Scientist: The site on this VapC45 PIN-like domain-containing protein mixes acidic side chains, which are costly to pull out of water, with greasy phenylalanines and prolines. How does a nanobody cover one kind while satisfying the other?

The target sequence is: MIIGFDYWQVLSHYPDEISTLEAALFQDHETHFISAVGNSRRGSVTAEVLKIIPEFDPENVHEVVFKHARESPELKLAKCKELGITMFFDDRTDVVDLLNQNGVLAFRVPRKKRGQSDIDAERK

The starting nanobody is: DVQLVESGGGLVQPGGSLRLSCAASESTSGISDLAWYRQGPGEQRELVAVIFKKYPPKYADSVKGRFTISRDNAKNMVYLLMSNLRPEDTAVYYCNRGRNGPWGQGTQVTVSS

A model of the two together, with the target as the first chain:
């Protein structure tokens, strides 16, 4: 199988859980990260993934660039189809619903409140 | 599924060279993320080098310019060529298919005058 993960609110907010799941799946499957980013944040996601999973192949980290955040579900779906991804993890209900309607088994990761993750990162 | 067995360690003098071998139980032709790790005395296991399918190999800063990871898919082998060895390169070296175990026995490299 080819399996994809979002970065924001997924690996970023559940680094231990998601990296453990990715490592287990990677034994027998192909894994990718897909993040929808605005123009001002282009190029940052690969470095963040490698901080958490240093061995991760950088070619399997993908940024899809949006003008408006509402484009994100369709951009992620298009990338999933391009890569042949059949299973995906995302925090956004609109992404998960669109993927499930289009032949990608999608799982919703619970969102953490914005300030909690920032507080935890500052204490480390 | 793929079983990996390390060999080629030994005792060498500082400045010397060794080539470590990692034998795979089946074809490595489509395998990405084969990696060498090492664990020195009283230390945690650390990533040394990783070989990818398309992306250039990645190395720990401490070994860049001295170590080269490569593979021979026809022989189901991955190699670590270690040059200009230093006492701090002394460790048990493990090869693994990325990230996590299970870990093999490893191969001991000892750099001492």
């Amino acid at each position: 199988m080819i399996i994809g993960f979002d970065y924001w609110q997924v690996l970023s907010h559940y680094p231990d859980e998601i990296s453990t799941l990715e490592a287990a799946l990677f034994q027998d499957h192909e894994t990718h990260f897909i993040s929808a980013v605005g123009n001002s944040r282009r190029g940052s996601v690969t470095a963040e993934v490698l901080k958490i999973i240093p061995e991760f192949d950088p070619e399997n980290v993908h940024e899809v660039v949006f003008k408006h955040a509402r484009e994100s579900p369709e951009l992620k779906l298009a990338k999933c189809k391009e890569l042949g991804i059949t299973m995906f993890f995302d925090d956004r209900t609109d992404v998960v619903d669109l993927l499930n309607q289009n032949g990608v088994l999608a799982f919703r990761v619970p969102r953490k409140k914005r300030g909690q993750s920032d507080i935890d990162a500052e204490r480390k | 599924d793929v079983q990996l067995v390390e060999s080629g360690g030994g005792l060498v003098q500082p400045g010397g060279s060794l080539r470590l071998s990692c034998a795979a139980s089946e074809s490595t032709s489509g395998i990405s993320d084969l990696a060498w790790y090492r664990q020195g005395p009283g230390e945690q296991r650390e990533l040394v080098a990783v070989i990818f399918k398309k992306y250039p190999p990645k190395y720990a800063d401490s070994v860049k310019g001295r170590f080269t990871i490569s593979r021979d898919n026809a022989k189901n082998m991955v190699y670590l060529l270690m040059s200009n060895l230093r006492p701090e390169d002394t460790a048990v070296y493990y090869c693994n298919r990325g990230r996590n175990g299970p870990w093999g026995q490893g191969t001991q490299v000892t750099v001492s005058s």

Colleague: Every structure and effect on binding here is computed, and none is measured. Numbering runs sequentially along each chain, without an antibody scheme, and all swaps are in the binder.

Scientist: Asp33 in CDR1 lies against target Phe26, near the like charge of target Asp57. Phe52 in CDR2 covers target Glu55 through Pro58. If we introduce Asp33Leu/Phe52Tyr, should we expect improvement?

Colleague: Yes, a large one is expected, and this becomes the best design so far. Leu33 meets target Phe26 and Glu55, and Tyr52 hydrogen-bonds to that glutamate's backbone. Target Glu55 also gains a salt bridge with binder Arg99 but loses a hydrogen bond with binder Tyr37. Relieved repulsion and the new bonds may both help, though the swaps cannot be separated.

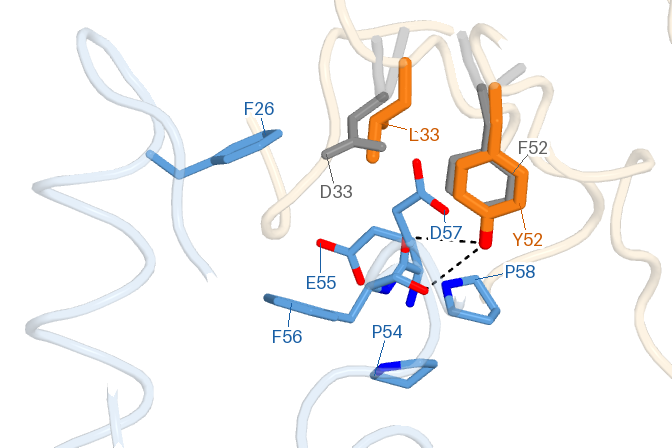
Asp33Leu/Phe52Tyr, with old side chains gray, new ones orange, and target Phe26 and Pro54 through Pro58 blue. Only one of the repeated predictions is pictured each time, with dashes for its possible hydrogen bonds; only those that persist from model to model count as bonds in the text.

Scientist: Beside Tyr52 and its backbone bond, CDR2's Tyr55 rests on target Pro58 and Glu59. Does Tyr52Val/Tyr55Ile leave the target bound more firmly?

Colleague: No, far less firmly, by prediction. No reliable pose emerges. These branched side chains probably cannot replace the reach and flat surfaces of the rings.

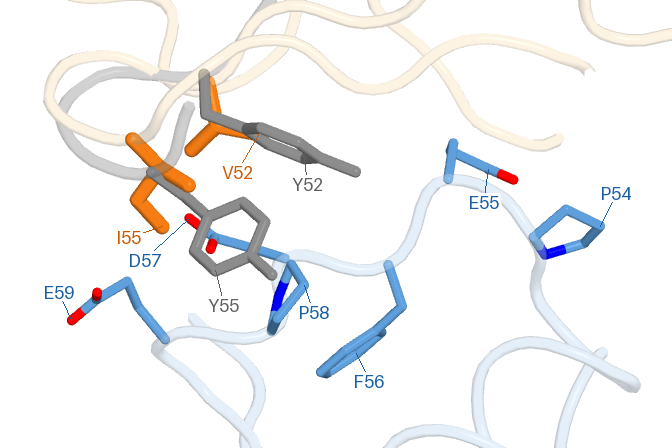
Tyr52Val/Tyr55Ile laid onto the earlier pose, beside target Pro54 through Glu59.

Scientist: Arg97 in CDR3 only grazes target Phe26 and Gln27, while Tyr52 contacts target Glu55, Asp57 and Pro58. Would Tyr52Arg/Arg97His strengthen the grip?

Colleague: No, it greatly weakens the modelled grip. The binder sits differently, with Arg52 hydrogen-bonding to the backbone of target Phe26 and His29, and the backbone of His97 to target Gln27. New hydrogen bonds apparently do not make up for leaving the original arrangement.

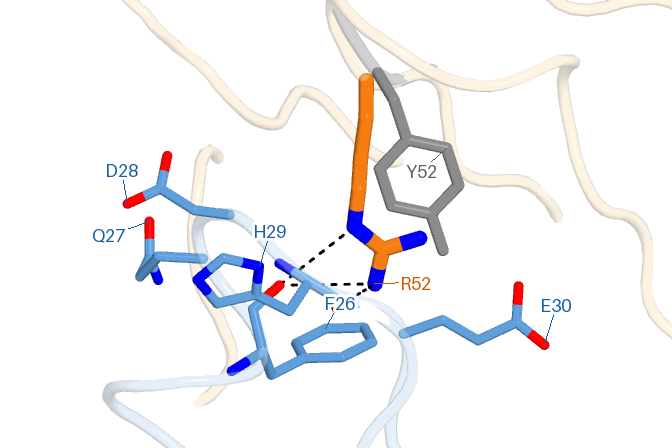
Tyr52Arg near target Phe26 through Glu30, with the old binder laid onto the new pose.

Scientist: Leu33 touches target Phe26 and Glu55. What is the expected effect of Leu33Phe?

Colleague: It is expected to diminish binding. The pose shifts, putting Phe33 against target Glu55, Asp57 and Pro58. Binder Ser32 gains a hydrogen bond to target Asp57, while Tyr52 loses its hold on target Glu55. The ring may be too bulky here.

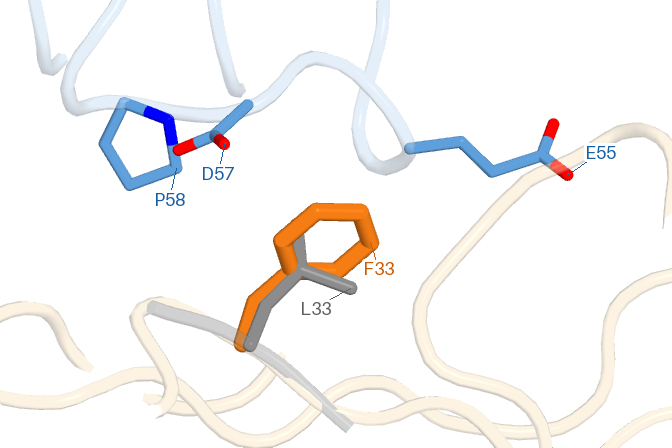
Leu33Phe near target Glu55, Asp57 and Pro58, with the old binder laid onto the new pose.

Scientist: Given Arg97's faint contact with target Phe26 and Gln27, does Arg97Ile reduce affinity?

Colleague: No, predicted affinity stays about the same, and the swap is not kept. Ile97 finds no lasting partner. The pose shifts, gaining hydrogen bonds from binder Ser32 and Tyr37 while losing Tyr52's bond to target Glu55, perhaps an even trade.

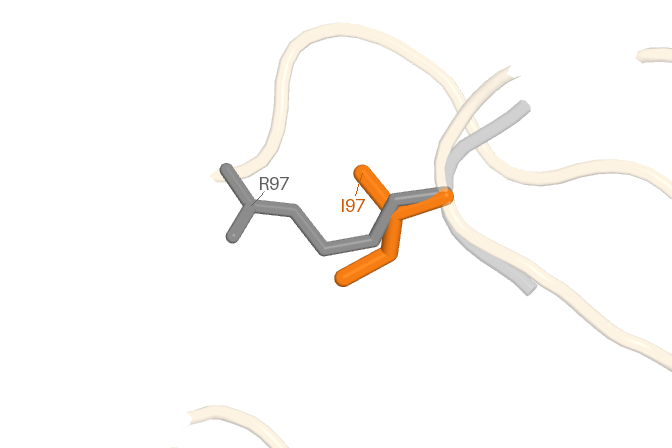
Arg97Ile, with the old binder laid onto the new pose and no target residue close enough to draw.

Scientist: Gly98 in CDR3 brushes target Glu55, which Leu33 touches along with target Phe26. Should we expect Leu33Ile/Gly98Leu to improve the binder?

Colleague: No, expect a decline. In a shifted pose, Ile33 meets target Glu55 and Asp57, and Leu98 makes no steady contact. Losing glycine's flexibility could strain CDR3, but this mutant does not isolate either swap.

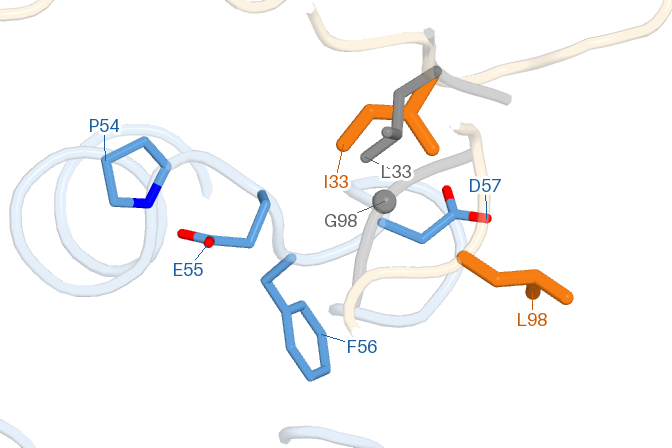
Leu33Ile/Gly98Leu near target Pro54 through Asp57, with the old binder laid onto the new pose.

Scientist: Arg97Tyr puts a ring where arginine skims target Phe26 and Gln27. Is the target held more firmly than by the best design so far?

Colleague: No, about as firmly in the prediction, so arginine stays. The pose shifts, and Tyr97, like isoleucine, has no stable contact. This side chain seems to contribute little directly.

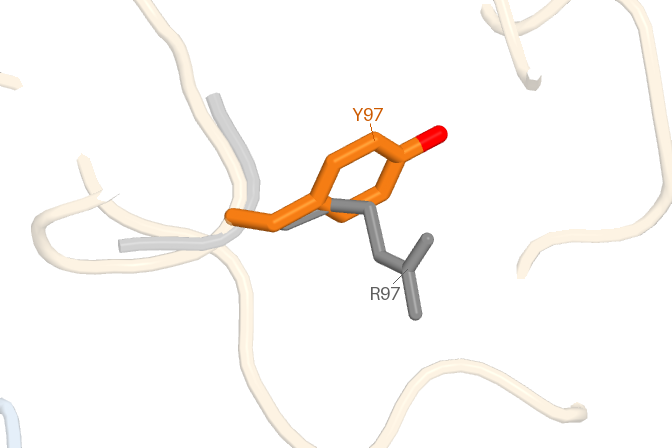
Arg97Tyr, with the old binder laid onto the new pose and no target residue within drawing range.

Scientist: Ser32 in CDR1 just reaches target Phe26, and Val50 in CDR2 joins Tyr52 against target Glu55. Would Ser32Val/Val50Arg/Tyr52Lys tighten the grip?

Colleague: No, the predicted grip is far weaker, with no trustworthy pose. Positive charge might seem suited to an acidic site, but long charged chains may fit poorly where valine and tyrosine sit. Any of the swaps could be responsible.

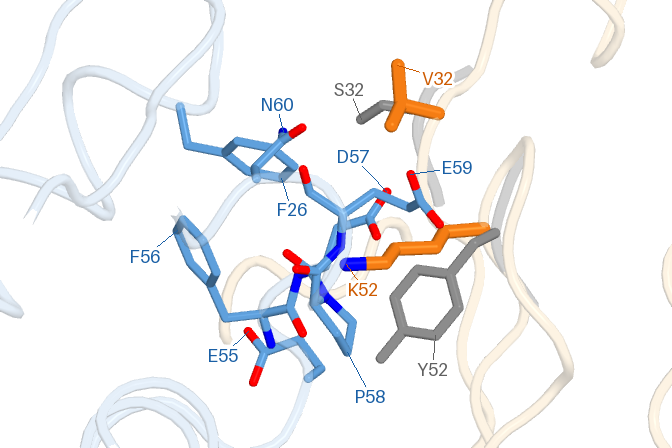
Ser32Val and Tyr52Lys laid onto the earlier pose, near target Phe26 and Glu55 through Asn60.

Scientist: Arg99 in CDR3 forms salt bridges with target Glu22 and Glu55 and lies against target Ala23, Phe26, Ile53 and Phe56. Tyr52 bonds to the target backbone. What should Tyr52Phe/Arg99Pro do?

Colleague: It is expected to diminish binding sharply, and the binder cannot be placed with confidence. Proline removes arginine's charge and reach and constrains the loop. That is a plausible cause, since the starting design docks with Phe52, but losing the hydroxyl may also matter.

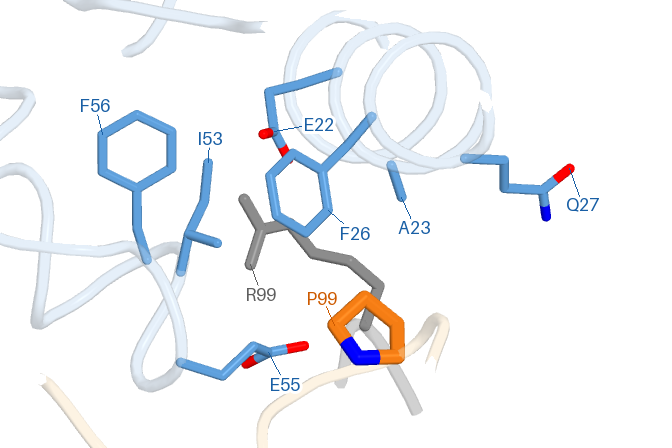
Arg99Pro among target residues including Glu22, Phe26, Glu55 and Phe56.

Scientist: Does Ser32Thr/Arg99Tyr reduce affinity? It alters a light touch on target Phe26 and the residue bridging target Glu22 and Glu55.

Colleague: Yes, predicted affinity falls steeply, and no dependable pose remains. Tyrosine offers surface but cannot form salt bridges. That again suggests a need for arginine, although Thr32 clouds the inference.

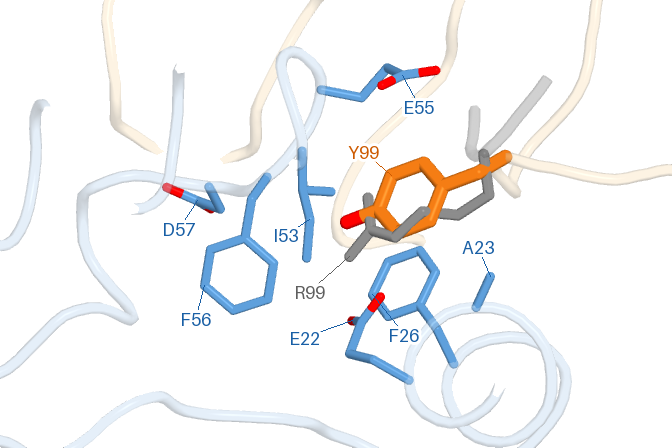
Arg99Tyr among target residues including Glu22, Phe26, Glu55 and Asp57.

Scientist: Leu33Val shortens the side chain touching target Phe26 and Glu55. Should we expect improvement?

Colleague: No, expect no meaningful change, so leucine stays. Val33 meets target Asp57 in a shifted pose, where Ser32 and Tyr37 gain hydrogen bonds and Tyr52 loses its bond to target Glu55. Phe33 makes similar trades yet fares worse, so size may matter more than the shift.

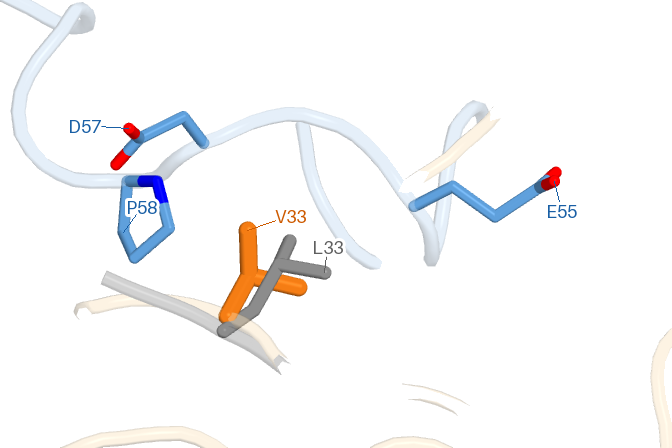
Leu33Val near target Glu55, Asp57 and Pro58, with the old binder laid onto the new pose.

Scientist: Tyr55 leans on target Pro58 and Glu59, and Arg97 hardly reaches target Phe26 and Gln27. Does Tyr55Phe/Arg97His hold the target more firmly?

Colleague: No, far less firmly as modelled, without a credible pose. The old contacts do not explain so large a loss. The Tyr55 hydroxyl may matter, or histidine may be harmful at 97, since both mutants carrying it fare badly.

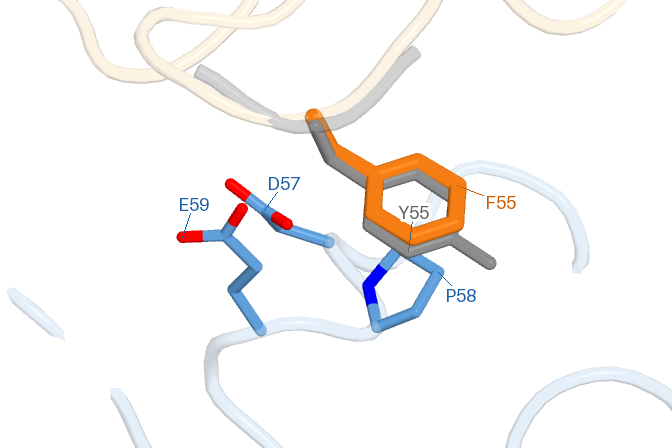
Tyr55Phe beside target Asp57, Pro58 and Glu59.

Scientist: Would Tyr52Pro, replacing the ring against target Glu55, Asp57 and Pro58, strengthen the grip?

Colleague: No, this swap alone greatly weakens the computed grip and leaves the pose uncertain. Proline lacks the aromatic surface and hydroxyl, and may also distort CDR2.

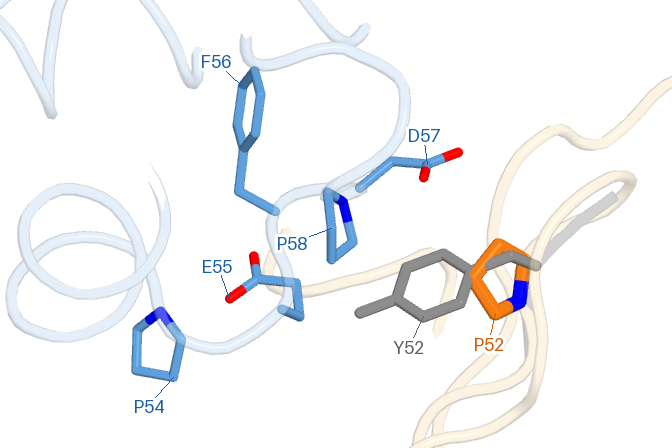
Tyr52Pro laid onto the earlier pose, beside target Pro54 through Pro58.

Scientist: Binder Lys58 in CDR2 hydrogen-bonds to the backbone of target Pro54. What is the expected effect of Lys58Tyr?

Colleague: It is expected to enhance binding, and it joins the best design so far. Tyr58 lies against target Pro54. The pose shifts, with Ser32 bonding to target Asp57 and touching target Pro58 and Glu59, while Leu33 leaves target Phe26. Similar shifts occur without benefit, so the likelier gain is the aromatic ring against proline, a generally favorable pairing.

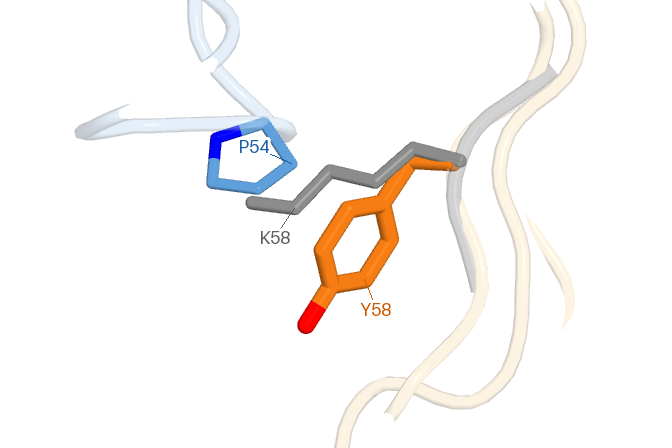
Lys58Tyr beside target Pro54, with the old binder laid onto the new pose.

Scientist: Asn100 in CDR3 contacts target Phe26, while neighboring Gly101 and CDR1's Gly30 have no regular partner. Does adding Gly30His/Asn100Gln/Gly101Glu reduce affinity?

Colleague: No, it raises predicted affinity, and all three swaps are carried forward. Gln100 only grazes target Phe26, and His30 and Glu101 make no steady contact, so contacts do not explain the gain. Replacing glycines might steady the loops.

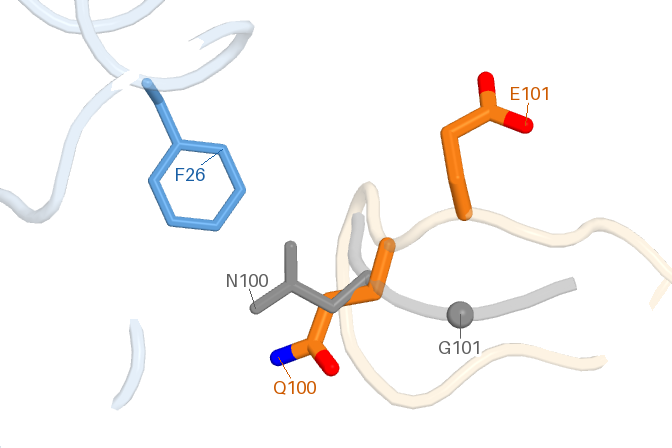
Asn100Gln and Gly101Glu, shown with target Phe26.

Scientist: Leu34 in CDR1 has no persistent contact with the target. If we introduce Leu34Ile, should the binder improve?

Colleague: No, expect no meaningful change, and leucine stays. Ile34 has no persistent contact either, which probably explains why this conservative swap matters little.

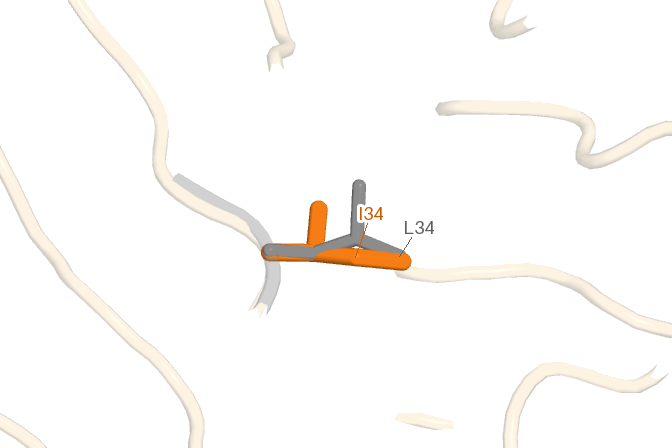
Leu34Ile, with no target residue near enough to draw.

Scientist: Which design is best overall?

Colleague: The one carrying Gly30His/Asp33Leu/Phe52Tyr/Lys58Tyr/Asn100Gln/Gly101Glu. It is predicted to bind far better than the start, with a confidently modelled interface.

Its sequence is: DVQLVESGGGLVQPGGSLRLSCAASESTSHISLLAWYRQGPGEQRELVAVIYKKYPPYYADSVKGRFTISRDNAKNMVYLLMSNLRPEDTAVYYCNRGRQEPWGQGTQVTVSS

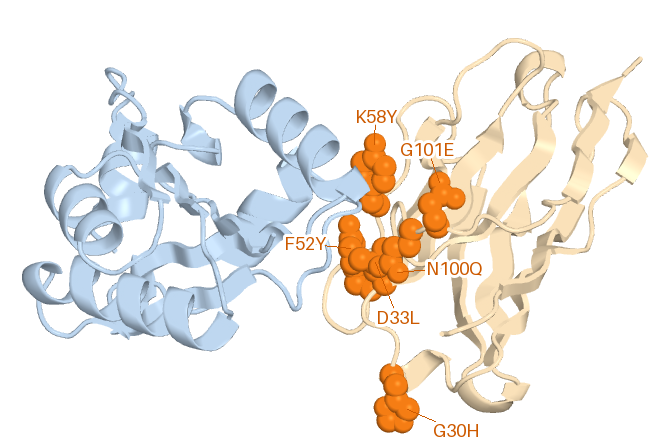
The final complex, with the target pale blue, the binder pale orange, and side chains that differ from the start as orange spheres.

Scientist: What does this target want from a binder?

Colleague: The predictions favor CDR2 tyrosines over the target's prolines and adjoining helix. In the final design, Tyr52 touches target Leu50 and Pro58 and now bonds to the backbone of target Pro54. Tyr55 covers target Thr46, Leu50 and Pro58, while Tyr58 joins binder Leu47 and Val50 around target Pro54.

They also favor well-placed partners for the acids: Arg99 for target Glu22, Lys53 for target Glu59, and hydrogen bonds from Ser32 to target Asp57 and from Tyr37 to target Glu55. Arg99 covers target Phe26 as well. Binder position 33 appears to suit a modest aliphatic side chain, leucine or valine, while 97 tolerates isoleucine or tyrosine.

They disfavor phenylalanine at 33 and proline at 52. Combined swaps, where blame is less certain, also argue against an acid at 33, bulk at 98, histidine at 97, positive charge at 50 or 52, and giving up Tyr52, Tyr55 or Arg99.